# Designing a minibinder against a 3-hydroxyacyl-ACP dehydratase

The site on this 3-hydroxyacyl-ACP dehydratase, from an unclassified Bacteroidota bacterium, posed a mixed chemical problem: greasy side chains lay beside charged residues and exposed strand backbone. A binder had to cover the nonpolar surface without stranding polar groups away from water. All structures and outcomes here were computed by a structure prediction model, and none was measured in an assay.

Target sequence: MLINDLYKYNIISKTDSEIRASIILNKDNLIYKGHFPNIPITPGVCQILIIKEILKKELKINLMIELLSEVKFLAMHNPLEKAQIESIINYKYTDTGRISVTGLLYSDEIKYLKFKGEFK

Starting binder, 72 residues: SERRRKFVELLNMFFDLLPNDKPDKERIEKLRKAAKEFPEEVKFDDDDDDNDFLVLVPFMLAFLEFLAAKLQ

Backbone model:
């Protein structure tokens, strides 16, 4: 499953330390047949992947997770109920060239994921 | 922690698999075996209760099982 088949994104704003993006989930992606047959729920792993891949594309770098500091799933995301969500990605290059990241996925008042970690 | 480090390795391997439209059976089975070493009911000893790391494991296992069935 390719990243462009699961979701599409558009940049709302981008600075040297923050990316805000609009994300539309593809409700017809095969991942939703496996998760779950009766109700499509965006997997938590895929939500983290979306943050990683947006950051990869916007910074034009390859990324691997080095550290997970915080992962909280605050609500289930169903693309049939709400296909479009938003992200706030705050990032900072460290002294060793790694990237310290915090990410929030949300829609209106509903928060889906709070993420904190480092990439290399 | 060692356990969190091993979990990060699992997650990176899973991320390498996800973009592939046709992942091979050996990579799927390797990931399934690795993920089963993280039972969903056991928290990391050095983690507090605020993090949902292990909630990721059941979804990874279910998805890998789905992929394995689809390739057969």
């Amino acid at each position: 499953m390719l990243i462009n088949d699961l979701y599409k994104y558009n940049i709302i704003s981008k600075t040297d330390s923050e990316i805000r993006a609009s994300i539309i989930l593809n409700k017809d992606n095969l991942i939703y047949k496996g998760h779950f047959p009766n109700i499509p729920i965006t997997p938590g792993v895929c939500q983290i992947l979306i943050i990683k891949e947006i950051l990869k594309k916007e910074l034009k770098i390859n990324l691997m997770i080095e550290l997970l500091s915080e992962v909280k799933f605050l609500a289930m995301h169903n693309p049939l109920e709400k296909a479009q969500i938003e992200s706030i990605i705050n990032y900072k290059y460290t002294d060793t060239g790694r990237i310290s990241v915090t990410g929030l996925l949300y829609s209106d008042e509903i928060k889906y994921l709070k993420f904190k970690g480092e990439f290399k | 922690s060692e356990r969190r480090r091993k979990f990060v390795e699992l997650l990176n391997m899973f991320f390498d698999l996800l973009p592939n439209d046709k992942p091979d059976k050996e990579r799927i089975e390797k990931l399934r075996k690795a993920a089963k070493e993280f039972p969903e009911e056991v928290k990391f000893d050095d983690d507090d209760d605020d993090n949902d790391f292990l909630v990721l494991v059941p979804f990874m296992l279910a998805f890998l099982e789905f992929l394995a069935a689809k390739l057969q």

In the starting model, the binder's first helix lay against target Val45, Ile48, Leu49, Lys52, Ile65 and Leu68. An acidic loop met the target strand at Val71 to Phe73, and the third helix reached from there to target His35 and Ile31. Each step mutated the template, meaning the best design so far, and was compared with it.

## Step 1: D50T/N51E/K70N

D50T/N51E/K70N weakened predicted binding, and the starting design stayed the template. Binder Asn51 had hydrogen-bonded to the backbone of target Val71, while Asp50 in the same loop and Lys70 in the third helix had only grazed the target. None of the replacements held a steady contact. The lost bond was a plausible cause, although no mutation was tested alone.

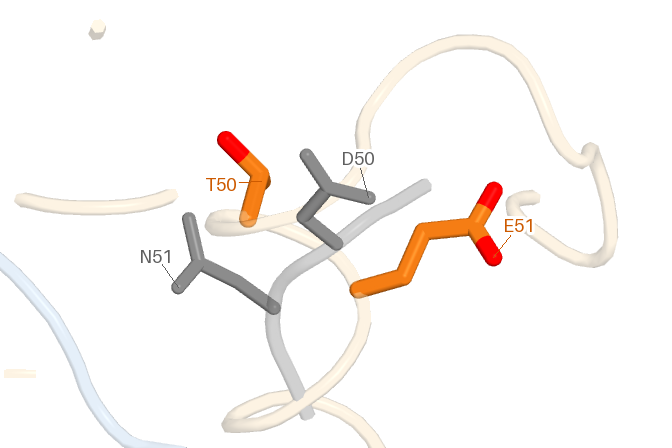
N51E and D50T, with the old binder laid onto the new pose, old side chains in gray and new ones in orange; target residues, blue in these close-ups, are too distant to be drawn here. Dashes in these pictures mark polar contacts in a single prediction; the text follows the consensus of the predictions, so the two can differ.

## Step 2: F14L

With F14L, the modelled interaction got weaker. Binder Phe14, in the first helix, had rested on target Val45, whereas leucine made no lasting contact. Neighboring Phe15 also left Val45. Leucine kept the hydrophobic character but apparently lacked the ring's reach.

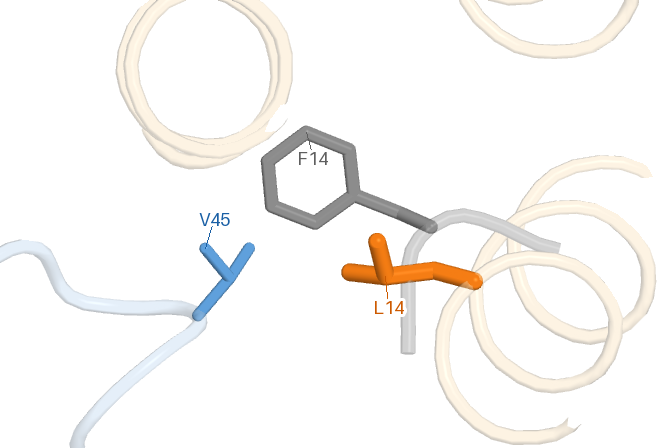
F14L beside target Val45.

## Step 3: D50S/F53N/L67I

The predicted effect of D50S/F53N/L67I was negative. Binder Phe53, at the start of the third helix, had covered target Leu68 and Val71; the smaller, polar asparagine only brushed Val71. Binder Ser50 and Ile67 lost the faint contacts of their predecessors. Uncovering the nonpolar strand residues was the likeliest cost among the three mutations.

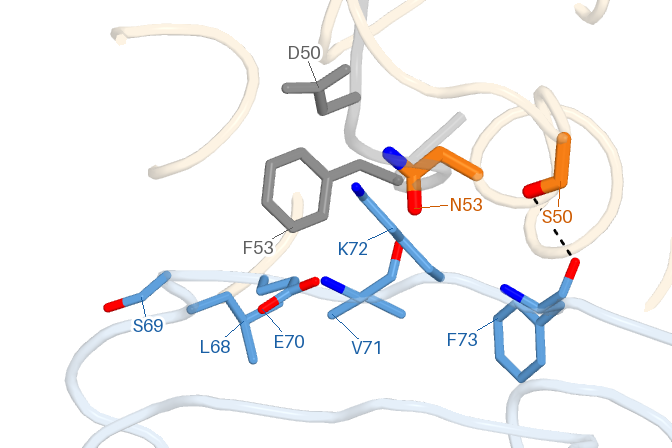
F53N and D50S along target Leu68 to Phe73.

## Step 4: P19E

P19E strengthened predicted binding and became the template. Binder Pro19, at the end of the first helix, had hardly met target Met1. Glutamate formed a salt bridge with target Lys52, although it also sat near the like charge of target Glu53. Farther off, binder Leu67 settled on target Leu2. The new charge pair probably outweighed the repulsion, and removing a helical proline may have helped too.

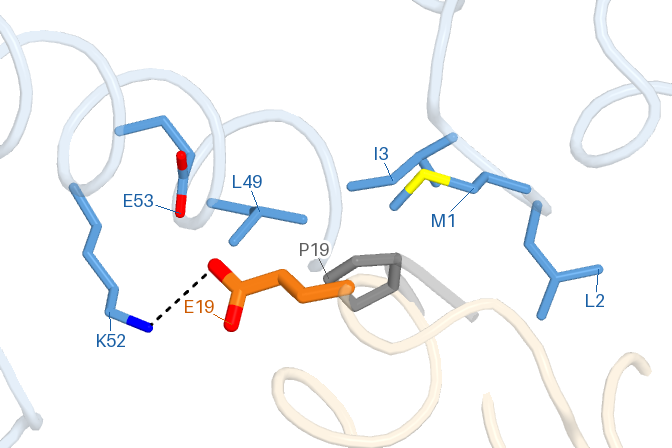
P19E with target residues including Met1, Lys52 and Glu53.

## Step 5: V8L

Predicted binding was weaker with V8L. From the first helix, binder Val8 had touched target Ile65, Glu66 and Leu68, but leucine kept only Leu68. The longer side chain covered less, suggesting that compact valine fitted this strand surface better.

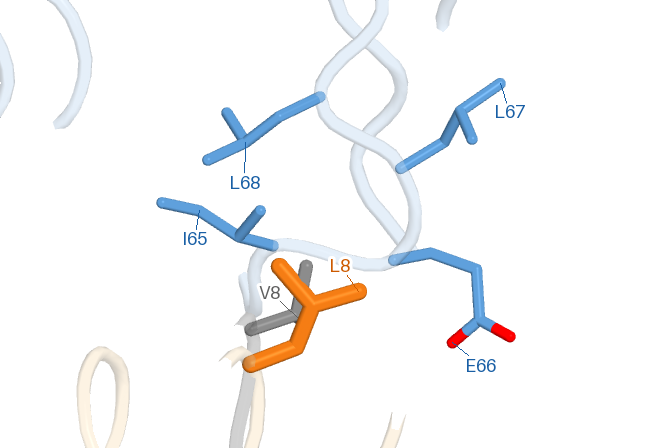
V8L against target Ile65 to Leu68.

## Step 6: N20A

N20A left predicted binding about the same and was not adopted. Binder Asn20, in the loop after the first helix, had no stable partner, and alanine merely skimmed target Met1 and Leu2. Binder Leu18 gained packing on target Leu2 and a backbone hydrogen bond with Ile3, but these brought no evident benefit.

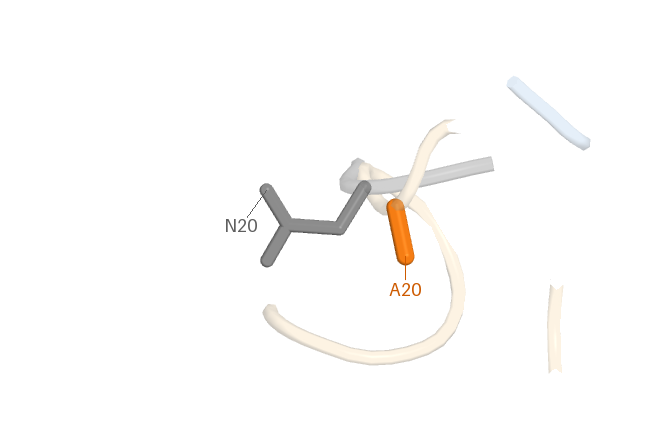
N20A, with no target residue near enough to be drawn.

## Step 7: N12W/D50Q/L67F

The modelled interaction got much weaker with N12W/D50Q/L67F. Binder Asn12, in the first helix, had both lain against target Met64 and Ile65 and hydrogen-bonded to the Ile65 backbone. Tryptophan kept the packing but lost the bond. Binder Phe67 gave up leucine's contact with target Leu2, and Gln50 only grazed target Lys72. Leaving a backbone group unpaired may have been costly, but the blame could not be divided.

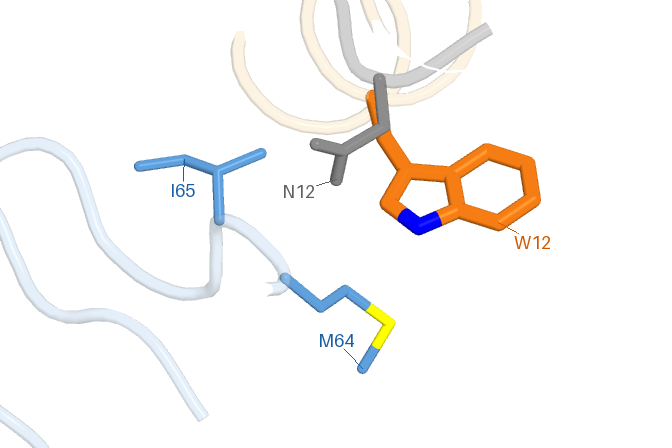
N12W beside target Met64 and Ile65.

## Step 8: F15W/L56W/A62Y

F15W/L56W/A62Y had a negative predicted effect. Binder Phe15 had sat among target Val45, Ile48, Leu49, Lys52 and Ile65; tryptophan stayed there and hydrogen-bonded to the Val45 backbone. In the third helix, Trp56 added target Ile48 and Val71 to leucine's contacts, and Tyr62 pressed on target Gly34. However, binder Val8 left target Leu68, and binder Asp52 stopped packing on Lys72. The combined bulk may have disturbed the fit elsewhere.

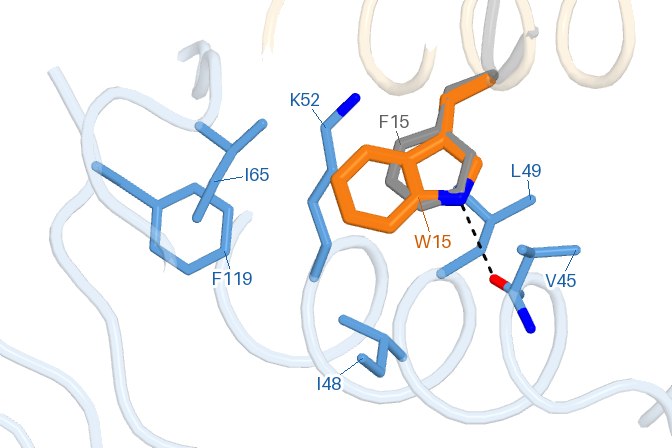
F15W among target residues including Val45, Ile48, Leu49, Lys52 and Ile65.

## Step 9: L18N

L18N made predicted binding weaker. Binder Leu18, late in the first helix, had bridged target Ile3 and Leu49, and asparagine retained only Leu49. Binder Glu19 gained a salt bridge with target Lys56 and moved clear of Glu53, yet this did not compensate. A polar amide presumably suited the greasy patch poorly.

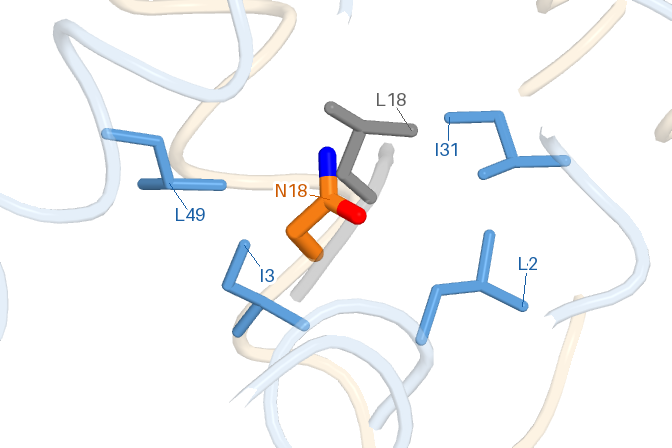
L18N near target Leu2, Ile3, Ile31 and Leu49.

## Step 10: F15D

Predicted binding became far weaker with F15D. Aspartate formed a salt bridge with target Lys52 but lost the ring's contacts with Val45, Ile48 and Ile65 and lay close to Glu53. The binder shifted, and its Arg4 lost a hydrogen bond to the backbone of target Leu68. The salt bridge apparently could not pay for removing the ring and placing a charge on a largely nonpolar surface.

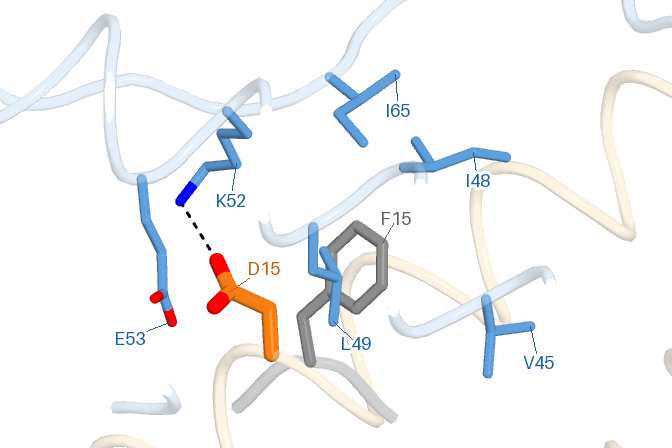
F15D with target Val45, Ile48, Leu49, Lys52, Glu53 and Ile65.

## Step 11: V8I/P58D/F59M

For V8I/P58D/F59M, the predicted effect was negative. Binder Phe59, in the third helix, had contacted target Ile31, His35, Pro43 and Val45; methionine kept His35 and Pro43 and reached Phe73 instead of the others. Binder Ile8 traded target Glu66 for Leu67, and position 58 stayed out of steady contact. These exchanges did not reveal which mutation was responsible.

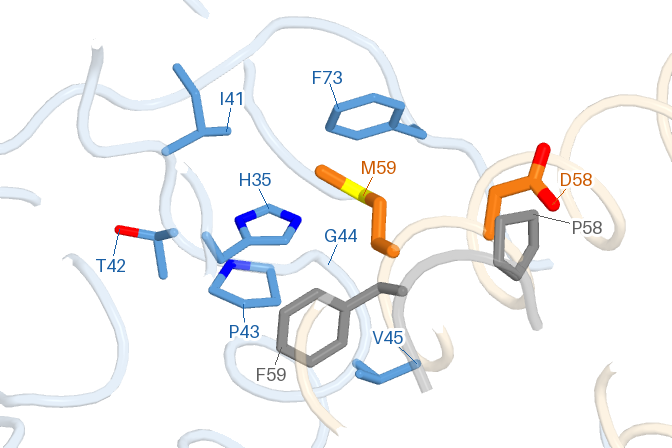
F59M and P58D near target residues including His35, Pro43, Val45 and Phe73.

## Step 12: F15A

The modelled interaction got weaker with F15A. Where binder Phe15 had spanned the target helix and Ile65, alanine only skimmed Leu49 and Lys52. The pose shifted again, with binder Leu11 moving onto target Ile48 and binder Leu18 leaving Leu49. That even an uncharged replacement moved the binder suggested that the ring held it in place.

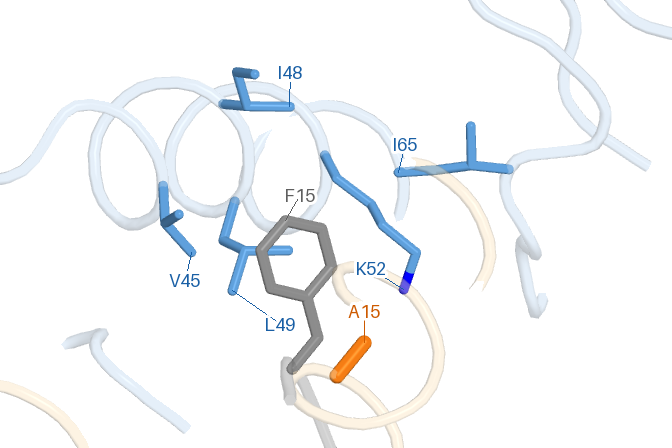
F15A facing target Val45, Ile48, Leu49, Lys52 and Ile65.

## Step 13: P39E/N51D/F59E

The predicted effect of P39E/N51D/F59E was neutral, so the template was unchanged. Binder Glu59 lost most of the phenylalanine's packing, keeping target Pro43, but hydrogen-bonded to the backbone of Gly44 and Val45. Backbone NH groups at the start of a helix are good partners for a carboxylate, which may have offset the loss. Binder loop residues Glu39 and Asp51 had no steady target contact.

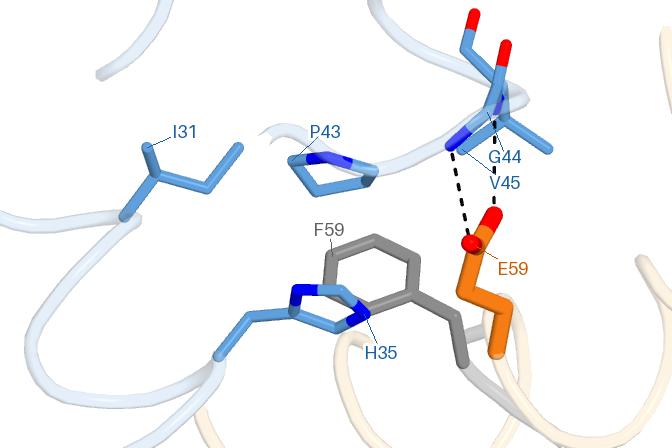
F59E with target Ile31, His35, Pro43, Gly44 and Val45.

## Step 14: D21P/N51V/F63I

With D21P/N51V/F63I, the modelled interaction got stronger, and this design, still carrying P19E, became the template. Binder Asn51 had only brushed the strand in the previous template; valine packed against target Val71. Alongside it, the backbones of binder Asp49 and Asp50 gained hydrogen bonds to target Lys72 and Val71. In the third helix, Ile63 kept target Ile31 and added Pro43, while binder Pro21, like the aspartate before it, grazed Met1. A better-seated loop was a plausible explanation, but credit belonged to the set.

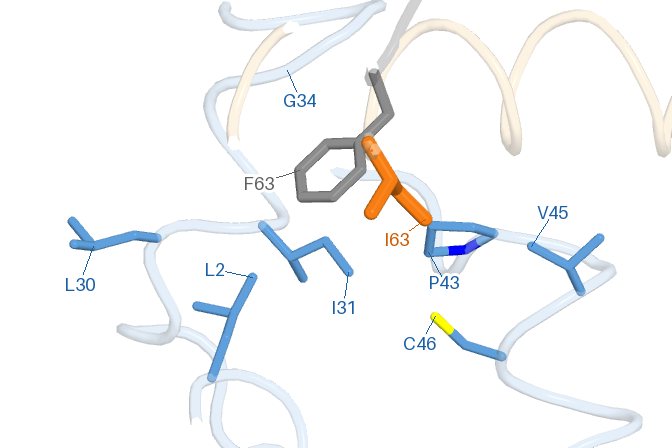
F63I among target residues including Leu30, Ile31, Pro43 and Val45.

## Step 15: L56I

L56I weakened the modelled interaction. Binder Leu56 had reached target Gly44, Val45, Val71 and Phe73, whereas isoleucine kept only Val45 and Phe73. Binder Leu11 and Met60 also left Val45. As the two residues are isomers, shape probably mattered: branching nearer the backbone seemed to fit less well between the target's helix and strand.

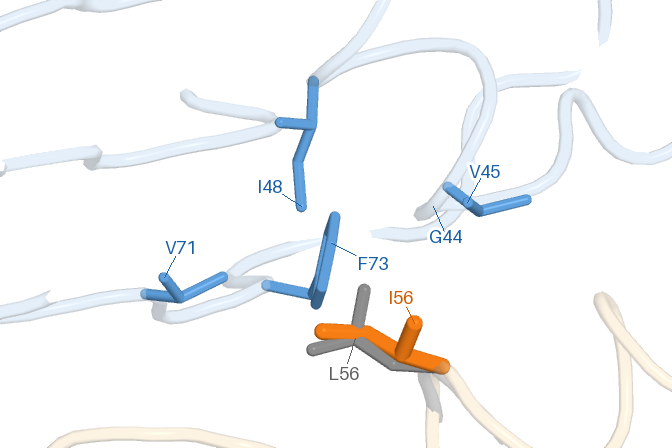
L56I with target Gly44, Val45, Ile48, Val71 and Phe73.

## Step 16: L11M

Predicted binding was weaker after L11M. Methionine, in the first helix, kept leucine's contacts with target Val45 and Ile65 and added Ile48. The contacts did not explain the result, though ordering a more flexible side chain may have carried a cost.

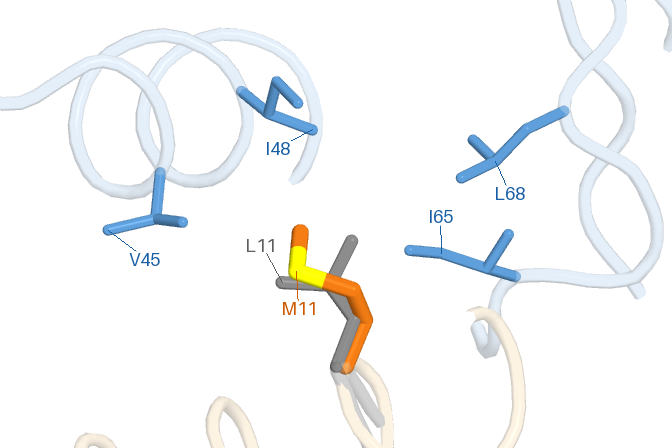
L11M near target Val45, Ile48, Ile65 and Leu68.

## Step 17: F15L

F15L had a negative predicted effect. In this template, binder Phe15 touched target Ile48, Leu49, Lys52 and Ile65, and leucine retained only Leu49. Binder Leu11 lost target Val45, and binder Leu56 moved from Val71 to Ile48. As with alanine, being nonpolar did not appear sufficient without the ring's breadth.

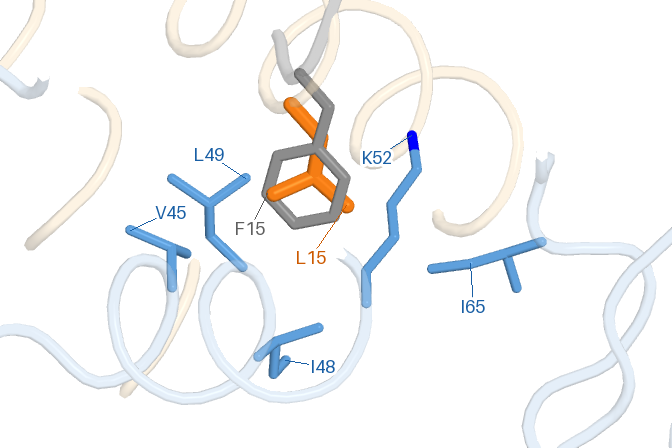
F15L facing target Val45, Ile48, Leu49, Lys52 and Ile65.

## The final design

The best design came from step 14 and carried P19E/D21P/N51V/F63I. Its predicted binding was far stronger than that of the start, and its interface was modelled with confidence.

Final binder: SERRRKFVELLNMFFDLLENPKPDKERIEKLRKAAKEFPEEVKFDDDDDDVDFLVLVPFMLAILEFLAAKLQ

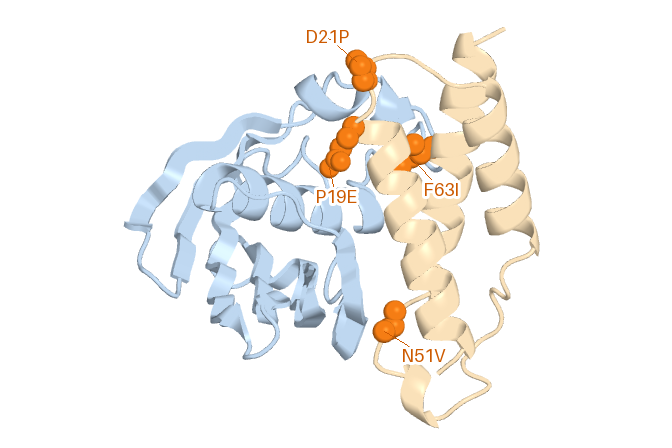
The final complex, with the target in pale blue, the binder in pale orange and side chains that differ from the start as orange spheres.

## What this target wants from a binder

The predictions favored a closely fitted hydrophobic core. At binder position 15, phenylalanine against target Ile48, Leu49, Lys52 and Ile65 did better than alanine, leucine and especially aspartate. Around it, single mutations supported the binder's compact Val8, aromatic Phe14 and leucines at 11, 18 and 56.

At the rim, they favored binder Glu19 opposite target Lys52. Evidence from combined mutations, and therefore less certain, supported a hydrogen-bonding Asn12 at the target Ile65 backbone, Phe53 in the third helix, and Pro21, Val51 and Ile63 together, with the acidic loop bonded along target Val71 to Phe73. Binder position 59 appeared to accept either aromatic packing or a carboxylate paired with the target backbone.

The predictions argued against polar or charged replacements at binder positions 15 and 18, against adding several bulky rings at once, and against assuming that similar hydrophobic residues were interchangeable.